The binder covers a largely helical face of the ribonuclease VapC from Verrucomicrobiota, where aromatic and aliphatic side chains lie between charged residues and a proline-containing loop. The binder is a 68-residue minibinder with three helices.

Target sequence: MPAFLLDTNVLSEIRKGPSRAQPEVWQWWLAMKDQPLFLSVMTLGEIRKGIDRIASRDQPQALLLERWLEEVKESFKAQLIDITPAIAERWGRLQAIRVLPEVDALLASTALHHDLTLVTRNEVDFDGLGVRVLNPFLKG

Starting design: SEEEDLEEDLRFARKEGRKVRRKLEAAKSPEARAEILRNAHRLILMIANPPWTEEQRERLRRAFFGDE

Folding the sequences together gives this model.
């Protein structure tokens, strides 16, 4: 049974809903929504960063996103993956041989440790690392 | 327009809600029912999403759960 780790950009696109999300991403979500889907705790951090960055200039949107973030945490509960010591060491090894943004490397390390397929827009950034990747933004 | 998008999302929510109710009717165990409901709640979370207002989100939830 395939199991997926969603990156933040994929989750943020799915959040736009059936009429507003890119059709390819939404259709992928619909096809896969009943499969084991996971999030890293780092995705919560990225969403929190985004909320806090807009809070002073668009408080109504920030409040809507706050409520949504709480629902994401509750909905994914046991499917939120921590950064464990094993994942942290894998991250260190990966960063020694490949230049990646820190969160991307943590996601790849998480996916490798748990044998998950990483769902991301940036699939080519992960070439050669041994992690399975899928880009739902591509047509067809 | 926003109004057309919401109407489309309401129709989608109704359709998906009917699928969930059919799955629940066919479910053979309490464990199967619990899984169907967990998946349904994740789906409605993505349908009834920001930037829709809380009033619009509540309309989407009612459409999904058949409580209109």
């Amino acid at each position: 049974m395939p199991a997926f780790l969603l990156d933040t950009n994929v989750l943020s696109e799915i959040r736009k809903g059936p009429s507003r999300a890119q059709p390819e991403v939404w259709q992928w979500w619909l096809a896969m929504k009943d499969q084991p889907l996971f999030l890293s705790v780092m995705t919560l951090g990225e969403i929190r960063k985004g909320i806090d960055r807009i809070a002073s200039r668009d408080q109504p949107q920030a409040l809507l996103l706050e409520r949504w973030l709480e629902e994401v945490k509750e909905s994914f509960k046991a499917q939120l993956i921590d950064i464990t010591p094993a994942i942290a060491e894998r991250w260190g090894r990966l960063q020694a041989i490949r230049v990646l943004p820190e969160v991307d490397a943590l996601l790849a390390s998480t996916a490798l440790h748990h044998d998950l397929t990483l769902v991301t827009r940036n699939e080519v950034d992960f070439d050669g690392l041994g992690v399975r990747v899928l880009n739902p933004f591509l047509k067809g | 327009s926003e109004e057309e998008d919401l109407e489309e999302d309401l129709r989608f929510a109704r359709k998906e809600g009917r699928k969930v109710r059919r799955k629940l009717e066919a479910a053979k165990s309490p464990e199967a029912r619990a899984e169907i409901l967990r998946n349904a709640h994740r789906l409605i979370l993505m349908i009834a999403n920001p930037p829709w207002t809380e009033e619009q989100r509540e309309r989407l939830r009612r459409a999904f759960f058949g409580d209109e």

Every structure and outcome here is a computed prediction, with no measurement behind it. Mutations are always in the binder, and the starting design is the first running best.

## Trial 1

D5→N/P50→S changes an aspartate that salt-bridges target R20 and a loop proline that packs against target R15, L64, L65 and W68. Carrying both, the binder is predicted to bind less well than the running best. N5 touches target S19 but loses the salt bridge, while S50 trades the packing for a hydrogen bond to R15. Either loss could matter.

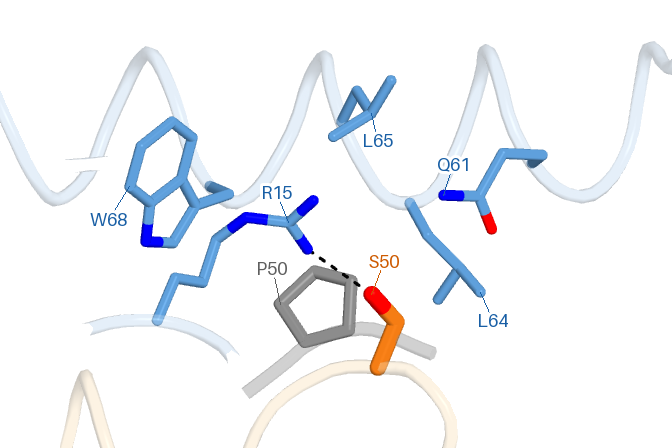
P50→S near target R15, L64, L65 and W68, with the old side chain gray, the new one orange and target residues blue. In every panel, a dashed line is a polar contact in that particular model; a bond that most other predictions lack is treated as absent in the text.

## Trial 2

M46→L/P51→K alters a helix 2 methionine nestled among target I14, W26, W29 and W68, and a proline that only grazes the target. The variant is expected to stick far worse than the running best. No reliable bound structure emerges. Leucine may fit the pocket poorly, or lysine may be repelled by target R15 and R20.

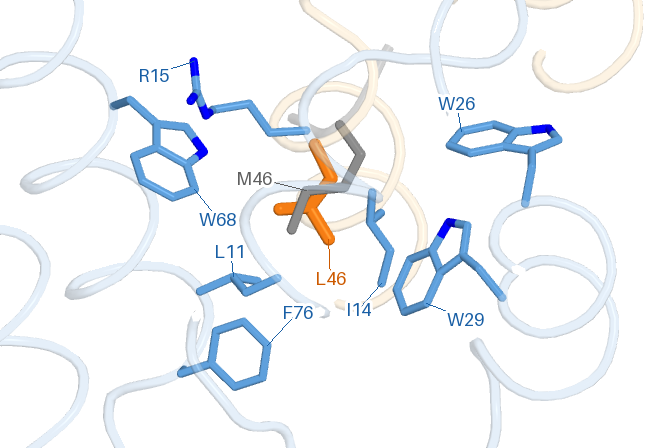
M46→L among target I14, W26, W29 and W68.

## Trial 3

In N39→R/R42→K, the asparagine hydrogen-bonds to target D34, and the arginine contacts target F76 and Q79. Compared with the running best, modelled affinity is about the same, and neither mutation is kept. K42 retains those partners and adds target S75. R39 forms a salt bridge with D34 as binder K23 loses its own, perhaps an even exchange.

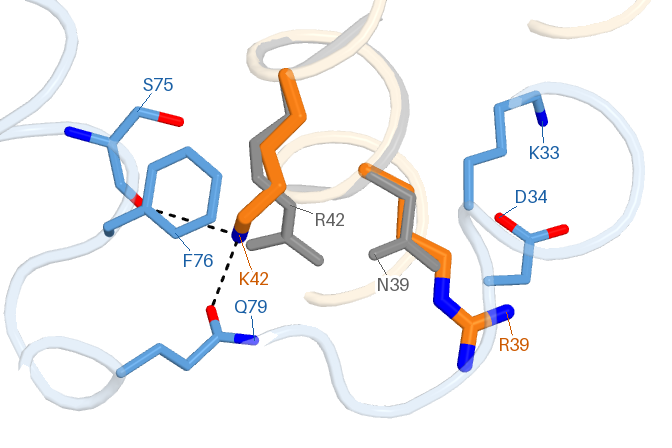
N39→R and R42→K near target D34, S75, F76 and Q79.

## Trial 4

P50→G/P51→Y replaces both the well-packed loop proline and its lightly engaged neighbour. Against the running best, this is predicted to make a better binder, and both mutations carry forward. The G50 backbone hydrogen-bonds to target Q61, and Y51 lies against target R15 and K16. A more flexible loop may let the ring settle on these long, cationic side chains.

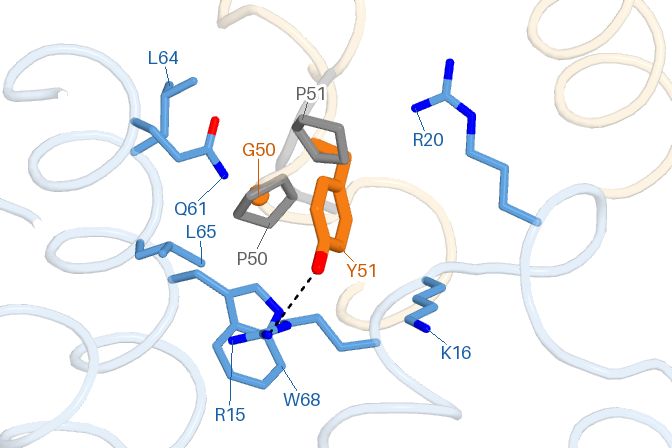
P50→G and P51→Y near target R15, K16 and Q61.

## Trial 5

N49→Q/R57→F lengthens an asparagine that hydrogen-bonds to the backbone of target R15, and replaces an arginine brushing target L64 and R67. The computed hold on the target loosens sharply. Q49 lies instead against target R67, W68 and E71, F57 finds no lasting partner, and binder L45 loses target W68 and V72. The longer amide may displace the end of helix 2.

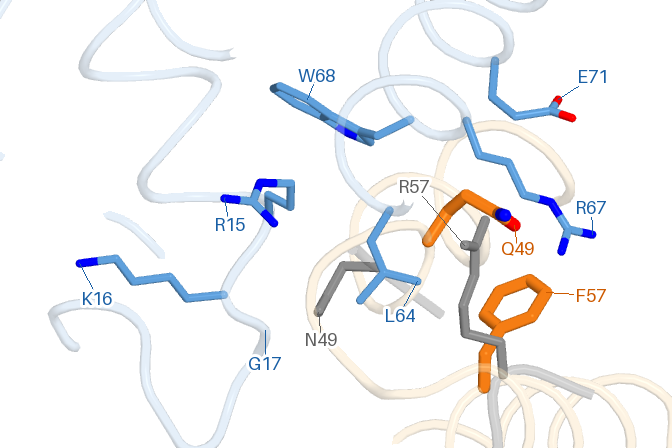
N49→Q and R57→F near target R15, R67, W68 and E71.

## Trial 6

D5→N/R38→K neutralizes the partner of target R20 and swaps an arginine with no persistent target contact. Relative to the running best, predicted binding is impaired. K38 just reaches target Q79, and N5 again lacks the salt bridge, the likelier cost.

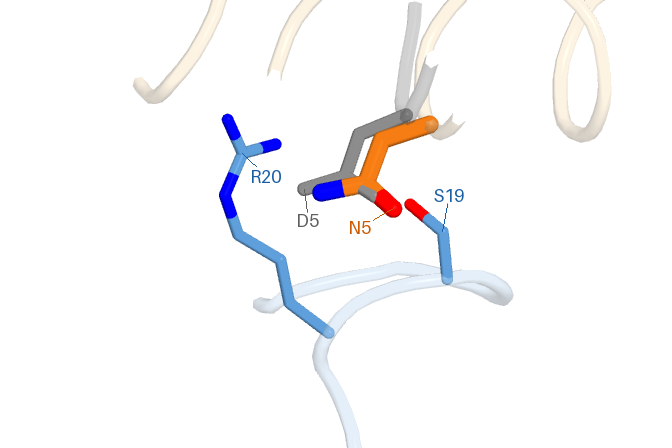
D5→N beside target S19 and R20.

## Trial 7

D5→N/Y51→A removes the same charge along with the ring resting on target R15 and K16. This binder is modelled to stick worse than the running best. A51 touches target R20 instead, and the salt bridge is absent. Every D5→N variant so far falls behind, suggesting that the charge matters, though the missing ring may contribute here.

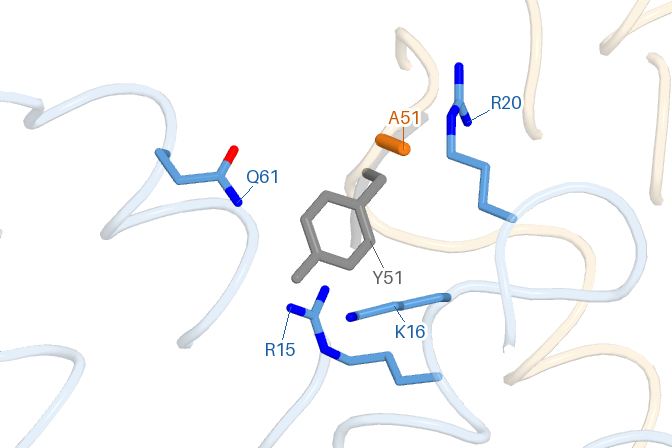
Y51→A near target R15, K16 and R20.

## Trial 8

F12→V/R38→K shrinks a helix 1 phenylalanine packed against target P18, W26 and L30, and repeats the swap at disengaged position 38. The binder shows a predicted gain in affinity and becomes the running best. V12 keeps only P18 and K38 skims target Q79, while binder D5 adds packing on target R20 and binder M46 on target R15. Less bulk may let the helices seat better, though neither mutation is tested alone.

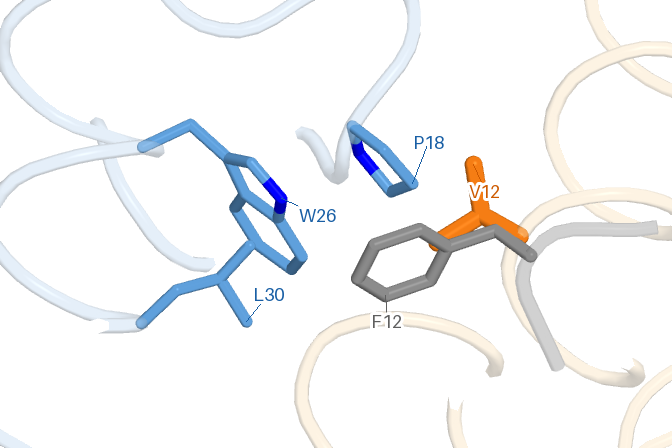
F12→V near target P18, W26 and L30.

## Trial 9

D9→K/N39→S changes an aspartate that packs on target P18 and hydrogen-bonds to both the backbone and side chain of target S19, plus the asparagine at target D34. The prediction is a far poorer binder than the running best, with no dependable placement on the target. Lysine cannot accept D9's hydrogen bonds, a plausible cause, and serine may fall short of D34.

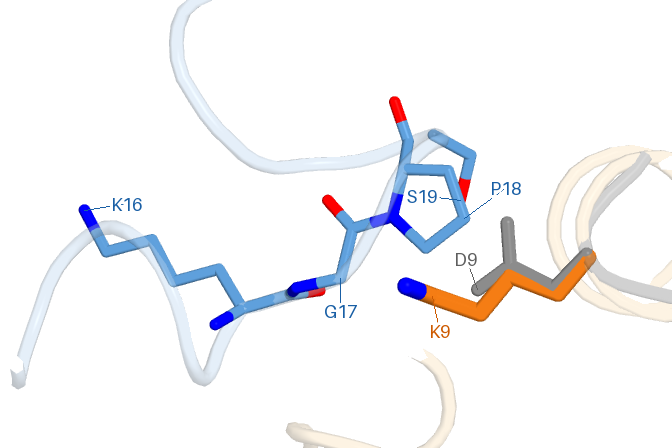
D9→K near target P18 and S19, with the variant laid onto the earlier design's pose.

## Trial 10

E8→V/N49→S alters a glutamate resting on target S19 and the asparagine bonded to target R15. The predicted grip loosens. Both new residues preserve these contacts, but binder L45 and G50 lose backbone hydrogen bonds to target W68 and Q61, and binder M46 leaves R15. The local contacts do not explain the decline.

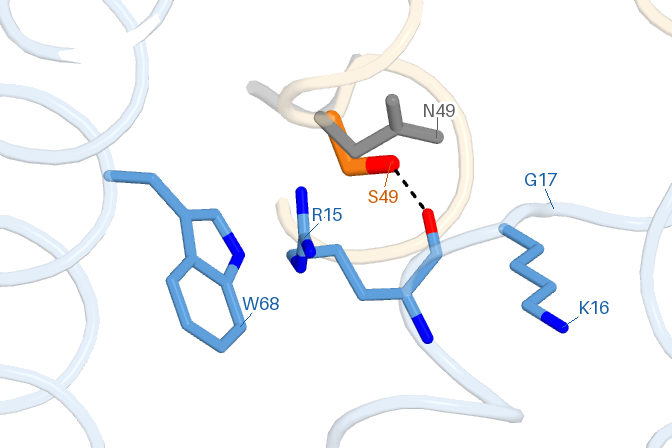
N49→S near target R15, K16, G17 and W68.

## Trial 11

E8→V/H41→R repeats the mutation beside target S19 and replaces a histidine with no stable target contact. Computed binding is essentially level with the running best, which stays. V8 still touches S19, and R41 finds no steady partner. Position 8 seems not to need its charge.

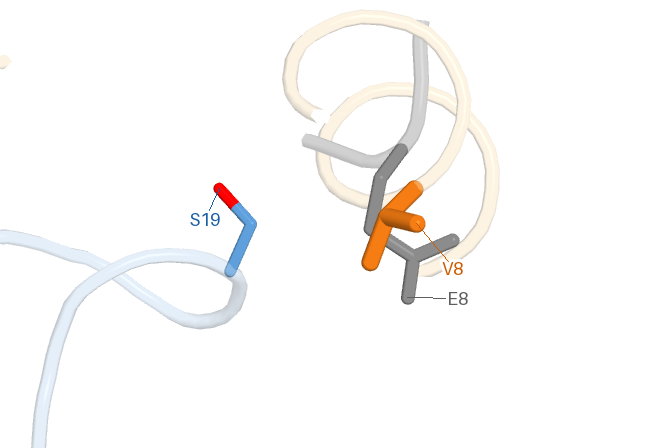
E8→V beside target S19.

## Trial 12

D9→M/E16→V replaces the hydrogen-bond partner of target S19 and a glutamate that skims target L30. The binder is expected to stick much worse than the running best, and its position on the target is unresolved. Methionine cannot reproduce the carboxylate's bonds, which probably matters more than the marginal contact at position 16.

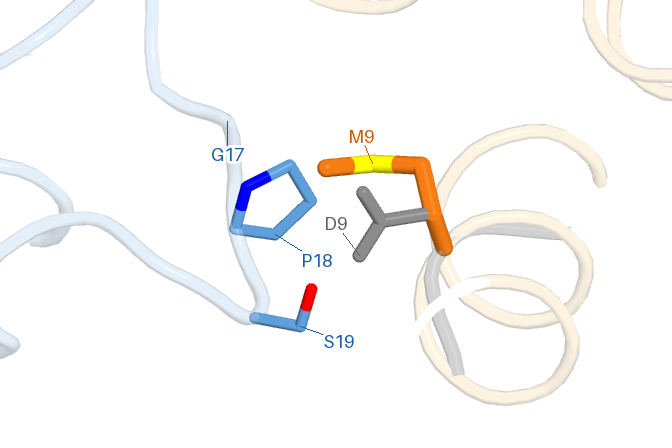
D9→M near target P18 and S19, with the variant laid onto the earlier design's pose.

## Trial 13

D9→F/V12→I enlarges two residues that touch target P18. In comparison with the running best, the binder shows a large predicted loss of affinity. No trustworthy complex forms in the model. Acidic D9 is again gone, pointing to the bonds with target S19, although crowding could add to the damage.

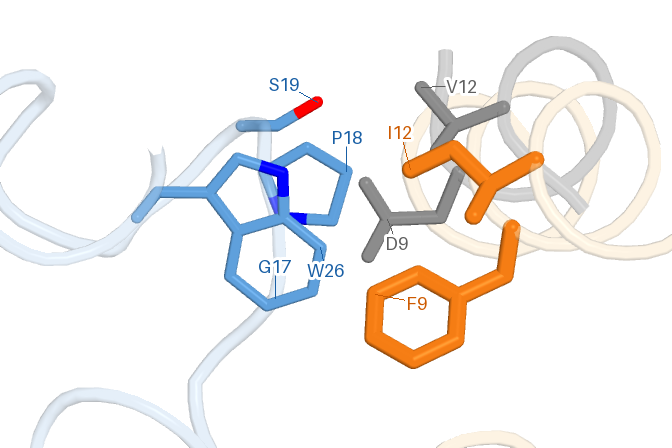
D9→F and V12→I near target P18, S19 and W26.

## Trial 14

M46→F/W52→Y changes the methionine in the target's tryptophan-lined pocket and a loop tryptophan lying on target R20. Predicted binding is about unchanged, so the running best stands. F46 keeps the pocket contacts and reaches target F76, whereas Y52 only brushes the surface. The pocket appears to accept a ring, and any gain there might be offset in the loop.

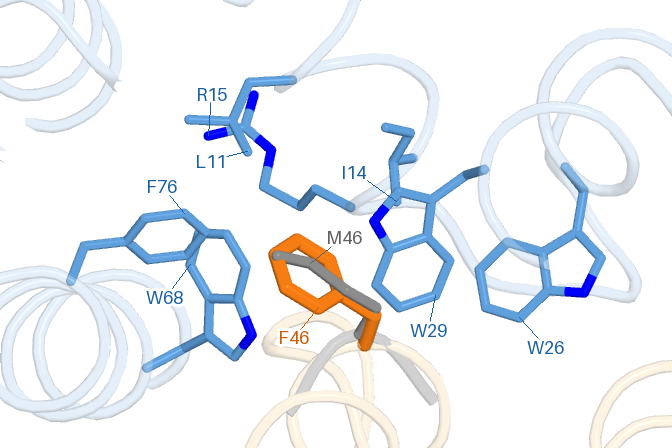
M46→F among target W26, W29, W68 and F76.

## Trial 15

D5→S/L43→I alters the aspartate engaging target S19 and R20, and a leucine packed against target W29 and K33. The modelled hold weakens greatly. S5 hardly reaches S19 and has no salt bridge, while I43 keeps only K33. Helices 1 and 2 each lose contacts, which may explain the size of the drop.

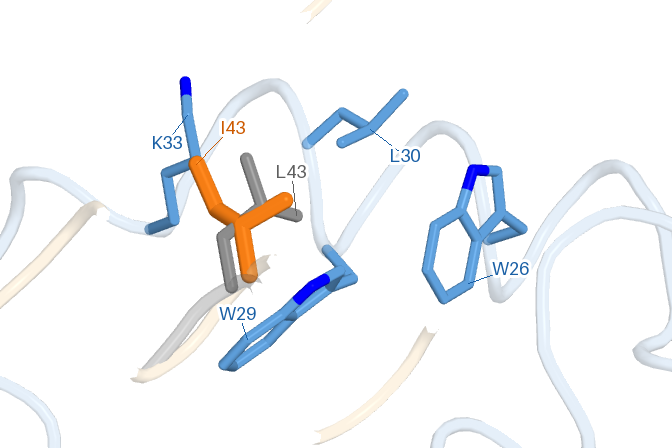
L43→I near target W29 and K33.

## Trial 16

V12→L/L43→A enlarges the valine on target P18 and trims the leucine on target W29 and K33. Relative to the running best, predicted binding is severely impaired. L12 gains target W26, but A43 scarcely meets its partners, and binder D5 loses its salt bridge to target R20. Alanine likely leaves a gap, and the bulkier L12 may shift helix 1.

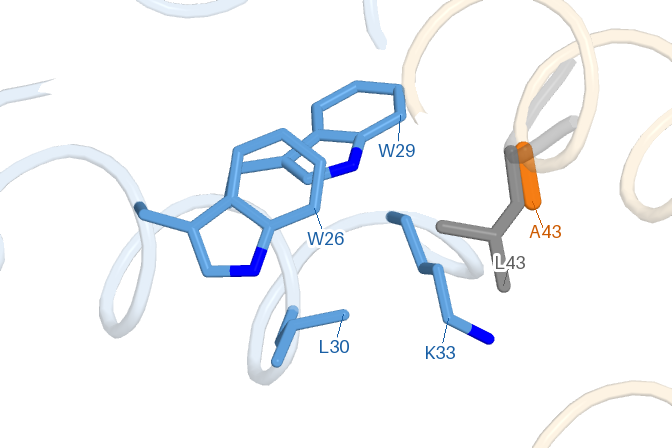
L43→A near target W29 and K33.

## Trial 17

Y51→P/R57→D replaces the tyrosine on target R15, K16 and Q61, and an arginine that now salt-bridges target E71. The variant is predicted to stick far worse than the running best. P51 touches target K16 and R20, D57 barely meets target R67, and binder M46 slips off target R15 and W68. A stiffer loop and the lost salt bridge could both contribute.

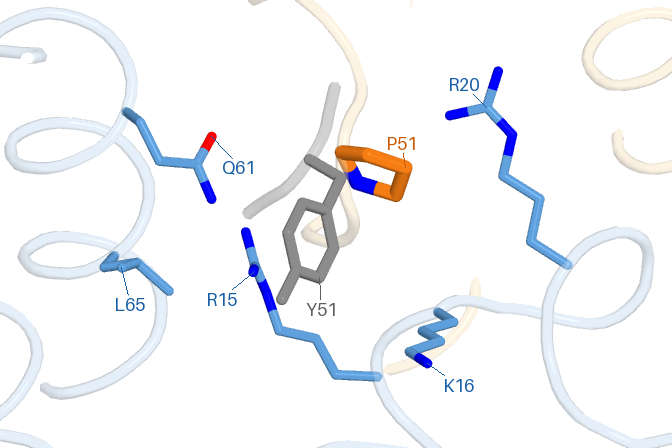
Y51→P near target R15, K16, R20 and Q61.

## Trial 18

N49→S/W52→K changes the asparagine bonded to target R15 and the tryptophan on target R20. The binder shows a computed gain in affinity and becomes the running best. S49 bonds to R15 through its own backbone and packs on target W68, K52 rests on target L64, and binder Y51 now packs against R20. Since N49→S fared worse alongside E8→V, the benefit may lie in K52 or in the pair rearranging the loop.

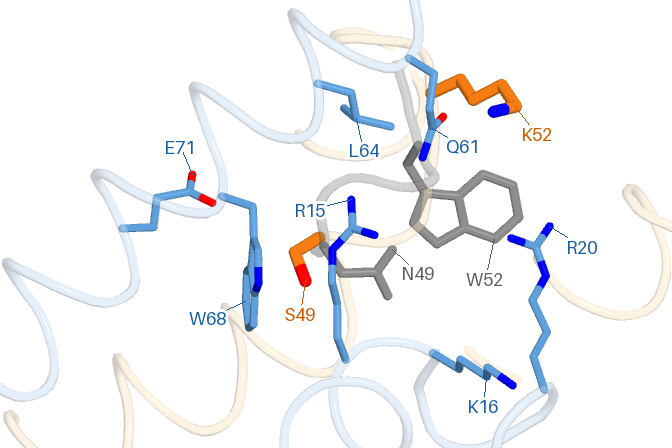
N49→S and W52→K near target R15, R20, L64 and W68.

## Trial 19

D9→Y/L45→T replaces the aspartate at target S19 and a leucine packed on target W68 and E71. Against the running best, the prediction is a much poorer binder, and neither mutation is kept. No credible bound arrangement is found, as with every replacement of D9. Threonine may also cover W68 less well.

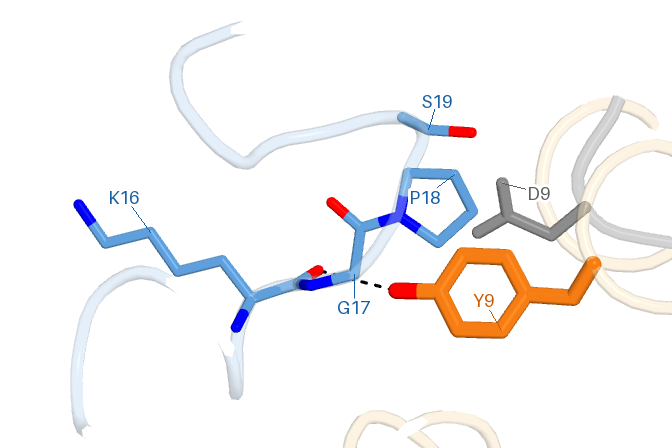
D9→Y near target P18 and S19.

## What the target wants

The best design overall comes from trial 18 and carries F12→V/R38→K/N49→S/P50→G/P51→Y/W52→K. It is predicted to bind far better than the start, with a confidently modelled interface.

Final design: SEEEDLEEDLRVARKEGRKVRRKLEAAKSPEARAEILKNAHRLILMIASGYKTEEQRERLRRAFFGDE

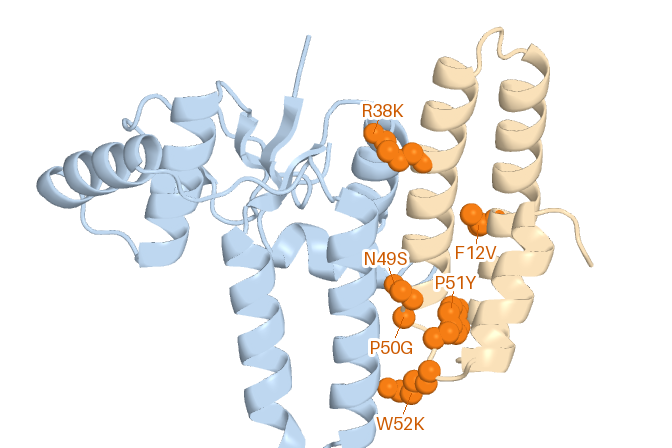
The final complex, with the target pale blue, the binder pale orange and side chains that differ from the start as orange spheres.

Mutations came in pairs, so individual preferences are inferred. On helix 1, the predictions favor aspartate at binder position 9 to hydrogen-bond with target S19, aspartate at 5 to pair with target R20, and a compact valine at 12 against target P18.

On helix 2, they favor a hydrophobic core of binder L43, L45, M46 and I47 over target W26, W29 and W68, with phenylalanine tolerated at 46. At the edge, binder positions 39 and 42 suit polar or basic side chains facing target D34, S75 and Q79. From 49 to 52, the favored arrangement is a small serine, a flexible glycine, a tyrosine against target R20 and a lysine along target L64.

The predictions argue most against replacing binder D9 or removing the charge of D5. Isoleucine or alanine at 43, leucine at 46, glutamine at 49, and phenylalanine or aspartate at 57 also merit caution, since each appears only in a variant with a large predicted loss.